The target was a type II toxin-antitoxin system HicA family toxin from a Verrucomicrobiota bacterium.

Target sequence: MRTLPEISGNALVTCLCRHWDYHLIKQIGHHVRLETVNPRFQRLTIPVREKVTVELLMLILKSVAAHKRVEINQLLETL

Starting antibody Fv, numbered sequentially along each chain: VH: EVQLQESGPSLVKPSQTLSLTCSVTGDSVTSNYWNWIRKFPGNKLEYMGYIDPLGDTSYNPSLESRISITRDTSKNQYYLQLNSVTTEDTATYFCARSILLRYLDYWGQGTTLTVSS VL: QAVVTQESALTTSPGETVTLTCRSSTGAFSLFYTVNWVQEKPDHLFTGLIGGTTNRIPGVPARFSGSLIGDKAALTITGAQTEDEAIYFCALSYNGVFVFGGGTKLTVL

In silico complex, binder last:
């Protein structure tokens, strides 16, 4: 089992925007919509009121890694 | 290489519905954000709303009760509908592309609409 | 409700550096609140210059740059040219819409 960091939704949003070319579009209730066009259009929805559960964090990281064609460890290094 | 062109009536009567078309070449209406913006007499710009790559829309709250933005992917066009117009809707209407609401890069030439009896 | 404020007019001369500013009532610009700069020339000719506060749109001359100065966004024209005489709008990207400033008329004499 891989050990994932405890991270807030806001910290995850900041990481993805600062390091992985995602951009904030708007907040919808307790969620933030992020989008990227690199390499193609992708939309993510990230909860921002509280810490992201380990399950949700892994789902998001897997989706980002597949889309950006990188390994999950590369994402983890920027959190 | 991306070009946008507005078309529609130049005169509409009060209480009618304004309908405008934006024809797009050099990009797909499913690939980016497609915006409507208007410029009033007196040179003030008002953002009206967009349709996004997934077909979702977002509108200026001041217009939300009257506005609809749609698209036709087979014609590569998107549309503005503004209901119940008054003389205060007299403006030049522009379509414009944006990438992720961050790069408002290509604009149409604008089409002037007068609302008058 | 966001209000975006710009200088109403500025005058410069060919070859000089001029800076236009843009301020938002929502506070400092951030990852969520970015700025576009657009240029309007006569006959409603609008073109984008800067997006994401600092990023020059492809094809825009290198003399145009975007930056932050304190709590303001800035458009700097380094070595202004006579064809740069235009109206410049900033547009704040704010929670799913754009909010435009009133525009700055730049005169190049």
């Amino acid at each position: 089992m891989r050990t994932l960091p405890e991270i807030s939704g806001n910290a995850l949003v900041t990481c993805l925007c600062r390091h992985w070319d995602y951009h904030l579009i708007k907040q919808i209730g307790h969620h933030v919509r992020l989008e990227t066009v690199n390499p193609r259009f992708q939309r993510l929805t990230i909860p921002v009121r509280e810490k992201v559960t380990v399950e949700l964090l892994m789902l998001i990281l897997k989706s980002v890694a597949a889309h950006k064609r990188v390994e999950i460890n590369q994402l983890l290094e920027t959190l | 290489e991306v070009q946008l062109q507005e078309s529609g009536p130049s005169l509409v009567k009060p209480s009618q519905t304004l309908s405008l078309t934006c024809s797009v070449t050099g990009d797909s209406v499913t690939s980016n954000y497609w915006n409507w913006i208007r410029k009033f007499p007196g040179n003030k710009l008002e953002y009206m709303g967009y349709i996004d790559p997934l077909g979702d829309t977002s509108y200026n709250p001041s217009l939300e009760s009257r506005i609809s933005i749609t698209r036709d992917t087979s014609k590569n066009q998107y549309y503005l509908q503004l209901n119940s117009v008054t003389t205060e809707d007299t403006a030049t209407y522009f379509c414009a592309r944006s990438i992720l609401l961050r790069y408002l890069d290509y604009w149409g030439q604008g089409t002037t609409l007068t609302v008058s009896s | 409700q966001a209000v975006v404020t710009q200088e109403s007019a500025l005058t410069t001369s060919p070859g000089e550096t001029v800076t236009l500013t843009c301020r938002s009532s929502t506070g400092a610009f951030s990852l969520f609140y970015t700025v576009n700069w657009v240029q309007e020339k006569p006959d409603h000719l609008f073109t984008g210059l800067i997006g994401g506060t600092t990023n020059r749109i492809p094809g825009v001359p290198a003399r145009f740059s975007g930056s932050l100065i304190g709590d303001k966004a800035a458009l700097t024209i380094t070595g202004a040219q006579t064809e740069d005489e235009a109206i410049y709008f900033c547009a704040l990207s704010y929670n799913g819409v754009f909010v435009f400033g009133g525009g700055t008329k730049l005169t190049v004499l």

All structures and binding changes here were computed predictions, not measurements.

The first mutant was light-chain p.Phe32Asn in CDR-L1, where phenylalanine rested against target Leu24. Our calculations indicated that it disfavored complex formation. Asparagine still reached Leu24, but a small polar amide probably made a poorer partner for leucine than an aromatic ring.

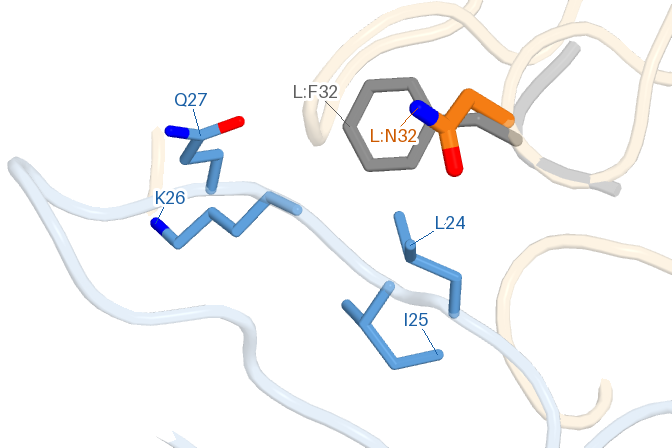
Light-chain p.Phe32Asn near target Leu24 and Gln27, with the old side chain gray, the new one orange and target residues blue. Dashes in these pictures mark polar contacts in a single prediction; the discussion ignores those that don't recur across predictions.

Heavy-chain p.Leu101Tyr changed a CDR-H3 residue that only grazed target Ile25. Modeling suggested that the binder lost much affinity. Tyrosine found no steady target contact, and light-chain Leu31 lost target Cys17. The larger ring may have disturbed how the loops sat together.

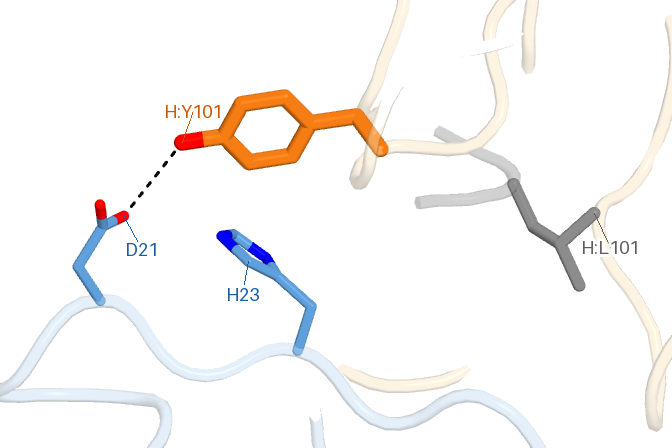
Heavy-chain p.Leu101Tyr near target Asp21 and His23, with the old binder laid onto the new pose.

Heavy-chain p.Leu101Met was combined with light-chain p.Phe32Arg/p.Val35Ala. Leu101 had brushed target Ile25 and Phe32 had touched target Leu24, while Val35 had no steady contact. This variant was predicted to be a much weaker binder than the working design. It could not be placed reliably on the target, and the three effects could not be separated.

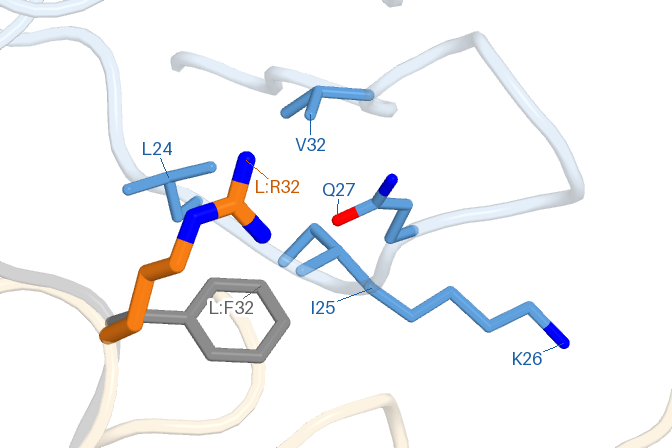
Light-chain p.Phe32Arg near target Leu24 and Gln27, with the mutant laid onto the earlier design's pose.

Light-chain p.Phe32Gln put a longer amide in place of the ring beside target Leu24. In the model, it appeared to impair binding. Glutamine kept the contact, as asparagine had, suggesting that reaching Leu24 was not enough without a suitable nonpolar surface.

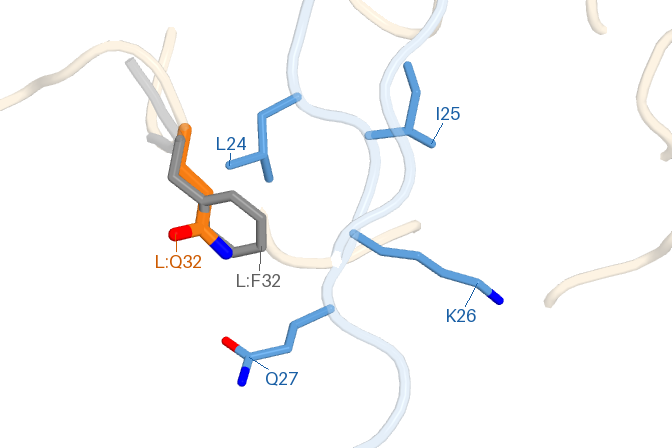
Light-chain p.Phe32Gln near target Leu24 and Gln27.

Light-chain p.Val97Gln altered a CDR-L3 residue with no steady target contact. Our calculations indicated that it favored complex formation, and this mutant became the working design. Glutamine made no steady contact either, so the contacts did not explain the gain.

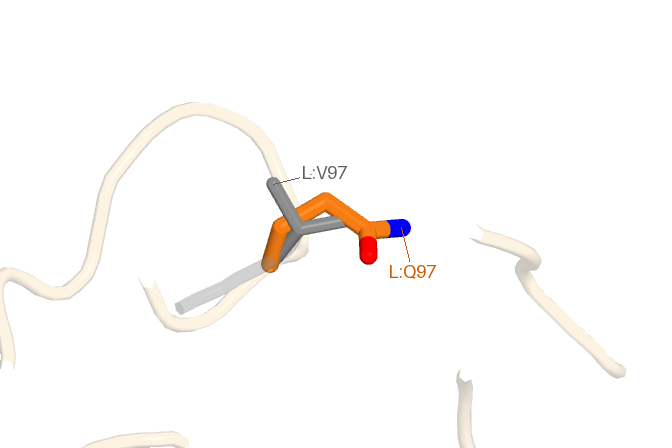
Light-chain p.Val97Gln, with no target residue close enough to draw.

Heavy-chain p.Ser58Tyr enlarged a CDR-H2 residue at the fringe of target Lys26. Modeling suggested that the binder lost affinity. Tyrosine formed no lasting contact, and light-chain Leu31 lost a contact that it made with target Arg18 in the working design. The bulky ring perhaps shifted the fit without adding anything.

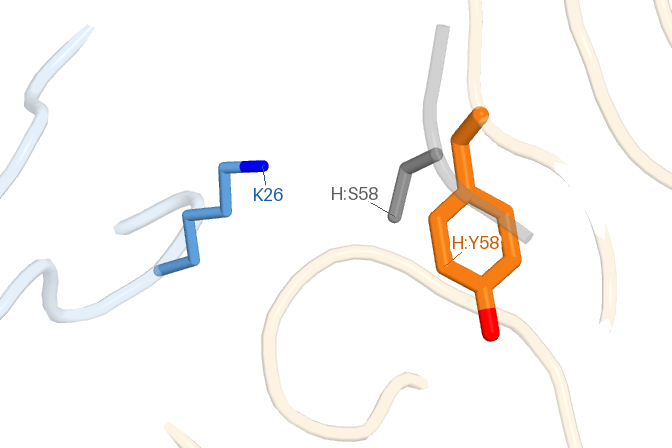
Heavy-chain p.Ser58Tyr near target Lys26.

Light-chain p.Tyr33Leu replaced a CDR-L1 residue that did not consistently touch the target. The variant was predicted to be a stronger binder than the working design and took its place. Leucine also stayed off the target, but neighboring Phe32 gained a contact with target Thr14. The smaller side chain may have let the loop settle against the target's helix.

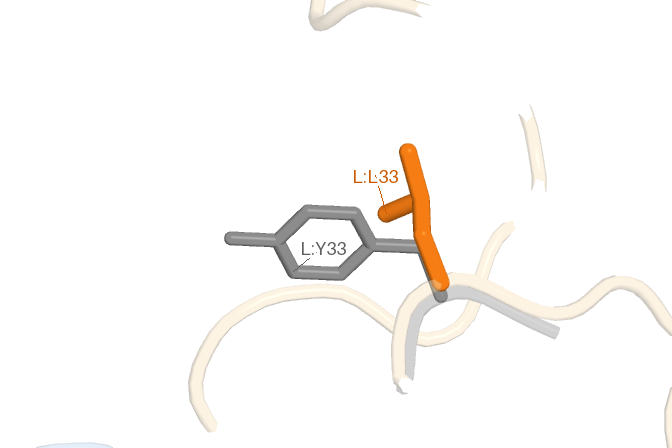
Light-chain p.Tyr33Leu, with no target residue close enough to draw.

Heavy-chain p.Leu54Asp introduced a charge in CDR-H2, where leucine lay against target Phe41 and Arg43. In the model, it appeared to impair binding severely. Aspartate formed a salt bridge with Arg43, and heavy-chain Asp52 gained one with target Arg33, but position 54 no longer touched Phe41. The new ion pairs probably could not repay the lost hydrophobic packing, particularly with heavy-chain Asp52 and Asp56 already serving Arg43.

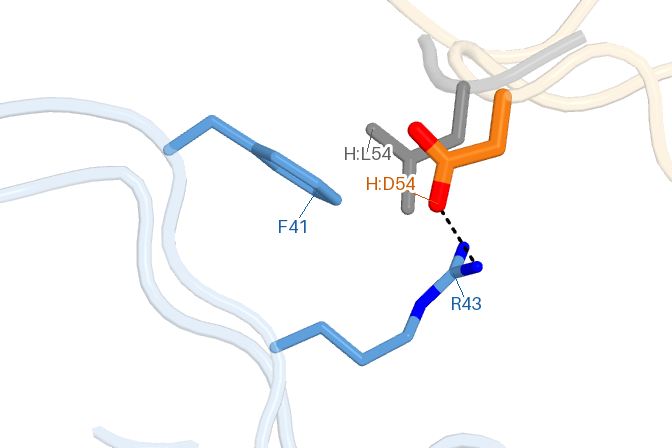
Heavy-chain p.Leu54Asp near target Phe41 and Arg43.

Heavy-chain p.Pro53Trp changed the adjacent proline, which packed against target Phe41. Our calculations indicated that it disfavored complex formation. Tryptophan hydrogen-bonded to target Glu35 and touched Phe41, Gln42 and Arg43. However, heavy-chain Leu54 lost Phe41, heavy-chain Ile99 lost target Val37, and light-chain Leu31 lost target Cys17. The large ring seemed to win its contacts at the expense of others.

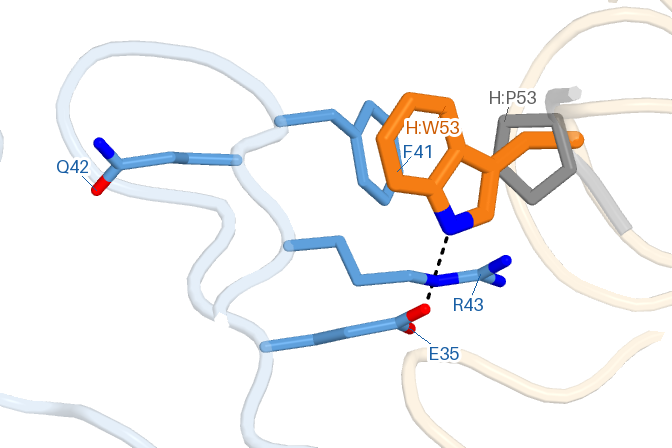
Heavy-chain p.Pro53Trp near target Glu35, Phe41, Gln42 and Arg43.

Light-chain p.Phe32Trp enlarged a ring that by now touched target Val13, Thr14, Cys17 and Leu24. Modeling suggested that affinity fell. Tryptophan kept Leu24 and reached target Val32 but left the three helix residues, while light-chain Leu31 traded target Arg18 for Thr14. The site apparently selected for size and shape as well as nonpolar character.

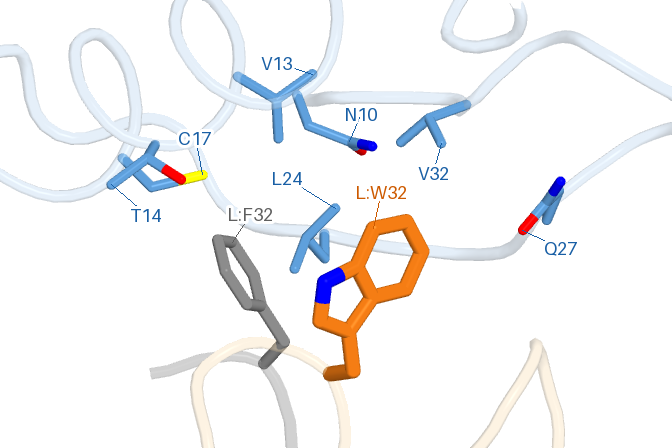
Light-chain p.Phe32Trp near target Val13, Thr14, Cys17, Leu24 and Val32.

Heavy-chain p.Leu101Met was next joined with light-chain p.Leu31Ile/p.Phe32Arg. Leu101 had grazed target Ile25, Leu31 had touched target Cys17 and Arg18, and Phe32 had bridged the helix and Leu24. The variant was predicted to bind far more weakly than the working design. No dependable pose emerged, so neither new contacts nor individual effects could be assigned.

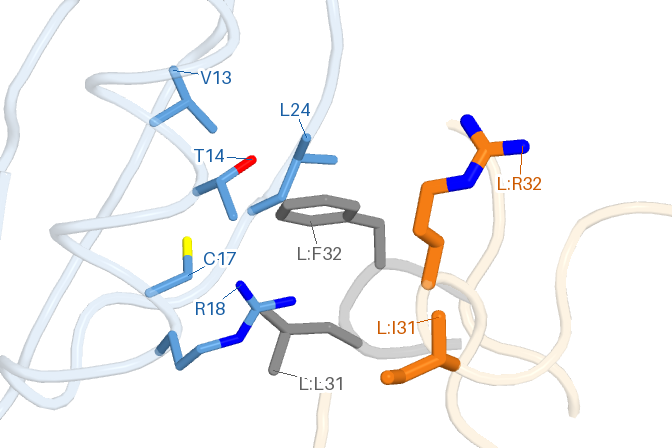
Light-chain p.Leu31Ile/p.Phe32Arg near target Val13, Thr14, Cys17, Arg18 and Leu24, with the mutant laid onto the earlier design's pose.

Heavy-chain p.Pro53Phe replaced the proline against target Phe41 with another aromatic residue. In the model, it appeared to impair binding greatly. The ring touched target Phe41 and Arg43, and heavy-chain Tyr33 gained a hydrogen bond to Arg43, but heavy-chain Leu54 lost both its partners. As with tryptophan, added bulk or the loss of proline's backbone constraint probably unseated Leu54.

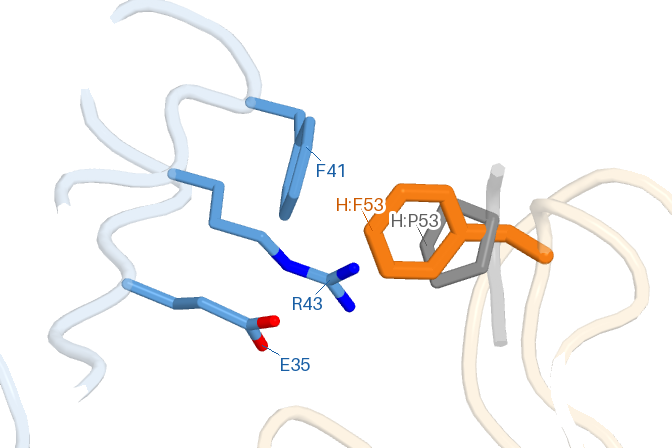
Heavy-chain p.Pro53Phe near target Glu35, Phe41 and Arg43.

Heavy-chain p.Tyr50Asp changed a CDR-H2 residue that lightly touched target Ile25 and Lys26. Our calculations indicated that it strongly disfavored complex formation. Aspartate made no steady contact, even with the lysine. Heavy-chain Leu100 lost target Phe41, and light-chain Leu31 lost target Cys17, suggesting that the tyrosine had supported the surrounding interface.

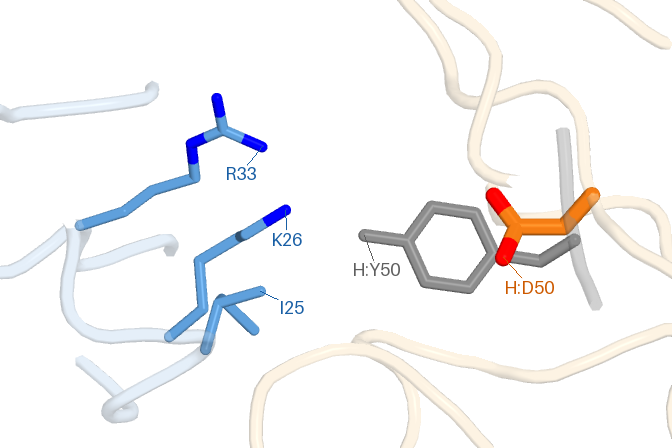
Heavy-chain p.Tyr50Asp near target Ile25, Lys26 and Arg33.

Heavy-chain p.Gly55Ala/p.Ser58Asp/p.Tyr103Ile combined two CDR-H2 mutations with one in CDR-H3. Ser58 had just reached target Lys26, while the other two had no steady contact. Modeling suggested that the binder gained affinity, and all three were carried into the working design. Asp58 formed a salt bridge with Lys26, whereas Ala55 and Ile103 stayed off the target. Charge pairing, which tyrosine at 58 could not offer, was a plausible explanation, but no mutant isolated it.

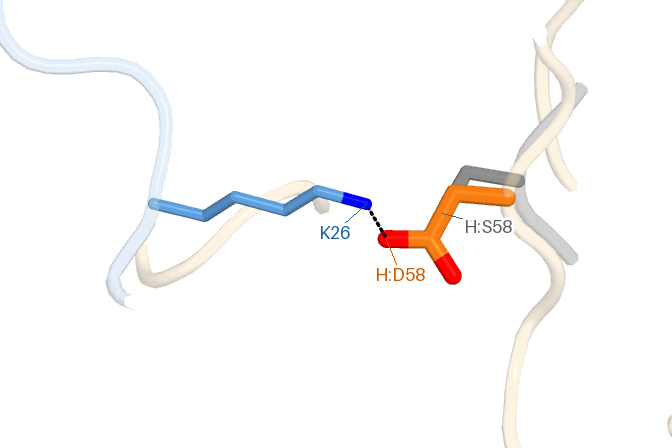
Heavy-chain p.Ser58Asp near target Lys26.

Light-chain p.Phe32Arg was then made alone, replacing the ring against target Val13, Thr14, Cys17 and Leu24. The variant was predicted to be a much weaker binder than the working design. Arginine kept Leu24 and hydrogen-bonded to target Gln27, and heavy-chain Tyr50 gained a hydrogen bond to target Lys26. But position 32 left the helix, and light-chain Leu31 lost target Arg18. A charge likely suited this largely nonpolar patch poorly, which may also have hurt both earlier combinations containing it.

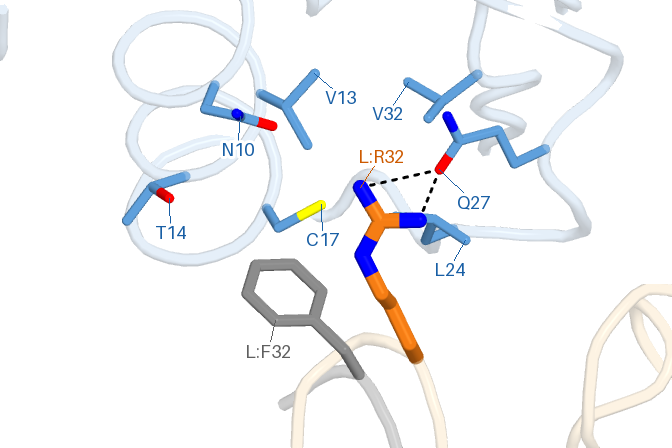
Light-chain p.Phe32Arg near target Val13, Thr14, Cys17, Leu24 and Gln27.

Light-chain p.Gly96Ser added a side chain in CDR-L3, where glycine made a backbone-to-backbone hydrogen bond with target Ile25. In the model, it appeared to impair binding. Serine preserved that bond and also touched target Lys26, so the contacts did not explain the loss. The loop may have needed a conformation that glycine adopts more easily.

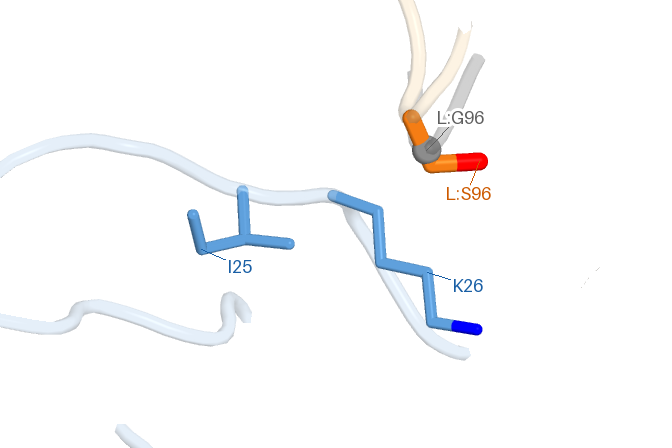
Light-chain p.Gly96Ser near target Ile25 and Lys26.

The best design overall carried heavy-chain p.Gly55Ala/p.Ser58Asp/p.Tyr103Ile and light-chain p.Tyr33Leu/p.Val97Gln. It was predicted to bind far better than the starting antibody, with a confidently modeled interface.

Final sequence: VH: EVQLQESGPSLVKPSQTLSLTCSVTGDSVTSNYWNWIRKFPGNKLEYMGYIDPLADTDYNPSLESRISITRDTSKNQYYLQLNSVTTEDTATYFCARSILLRILDYWGQGTTLTVSS VL: QAVVTQESALTTSPGETVTLTCRSSTGAFSLFLTVNWVQEKPDHLFTGLIGGTTNRIPGVPARFSGSLIGDKAALTITGAQTEDEAIYFCALSYNGQFVFGGGTKLTVL

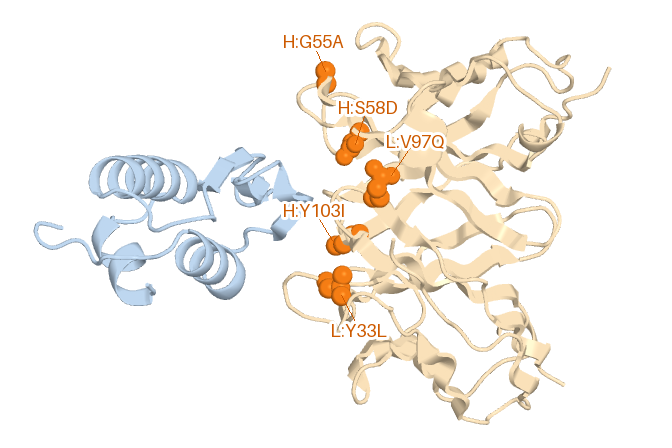
The final complex, with the target pale blue, the binder pale orange and side chains that differ from the start as orange spheres.

For this target, the predictions favored nonpolar packing at two patches. Light-chain Phe32 covered target Val13, Thr14, Cys17 and Leu24, and outperformed amides, arginine and tryptophan. Compact heavy-chain Pro53 and hydrophobic Leu54 covered target Phe41, while heavy-chain Ile99 and Leu100 lay against target Val37.

Polar contacts completed the favored interface. Heavy-chain Asp52, Asp56 and Asp58 met the positive charges of target Arg43, Arg33 and Lys26. Heavy-chain Tyr33 and Arg102 hydrogen-bonded to target Glu35 and His23, respectively, and light-chain Gly96 bonded to the backbone of target Ile25. Just off the interface, the predictions preferred light-chain Leu33 and Gln97.

They argued against aspartate at heavy-chain 50 or 54, aromatic bulk at heavy-chain 53, 58 or 101, and serine at light-chain 96. New salt bridges and hydrogen bonds were not favored when they came at the cost of existing nonpolar packing.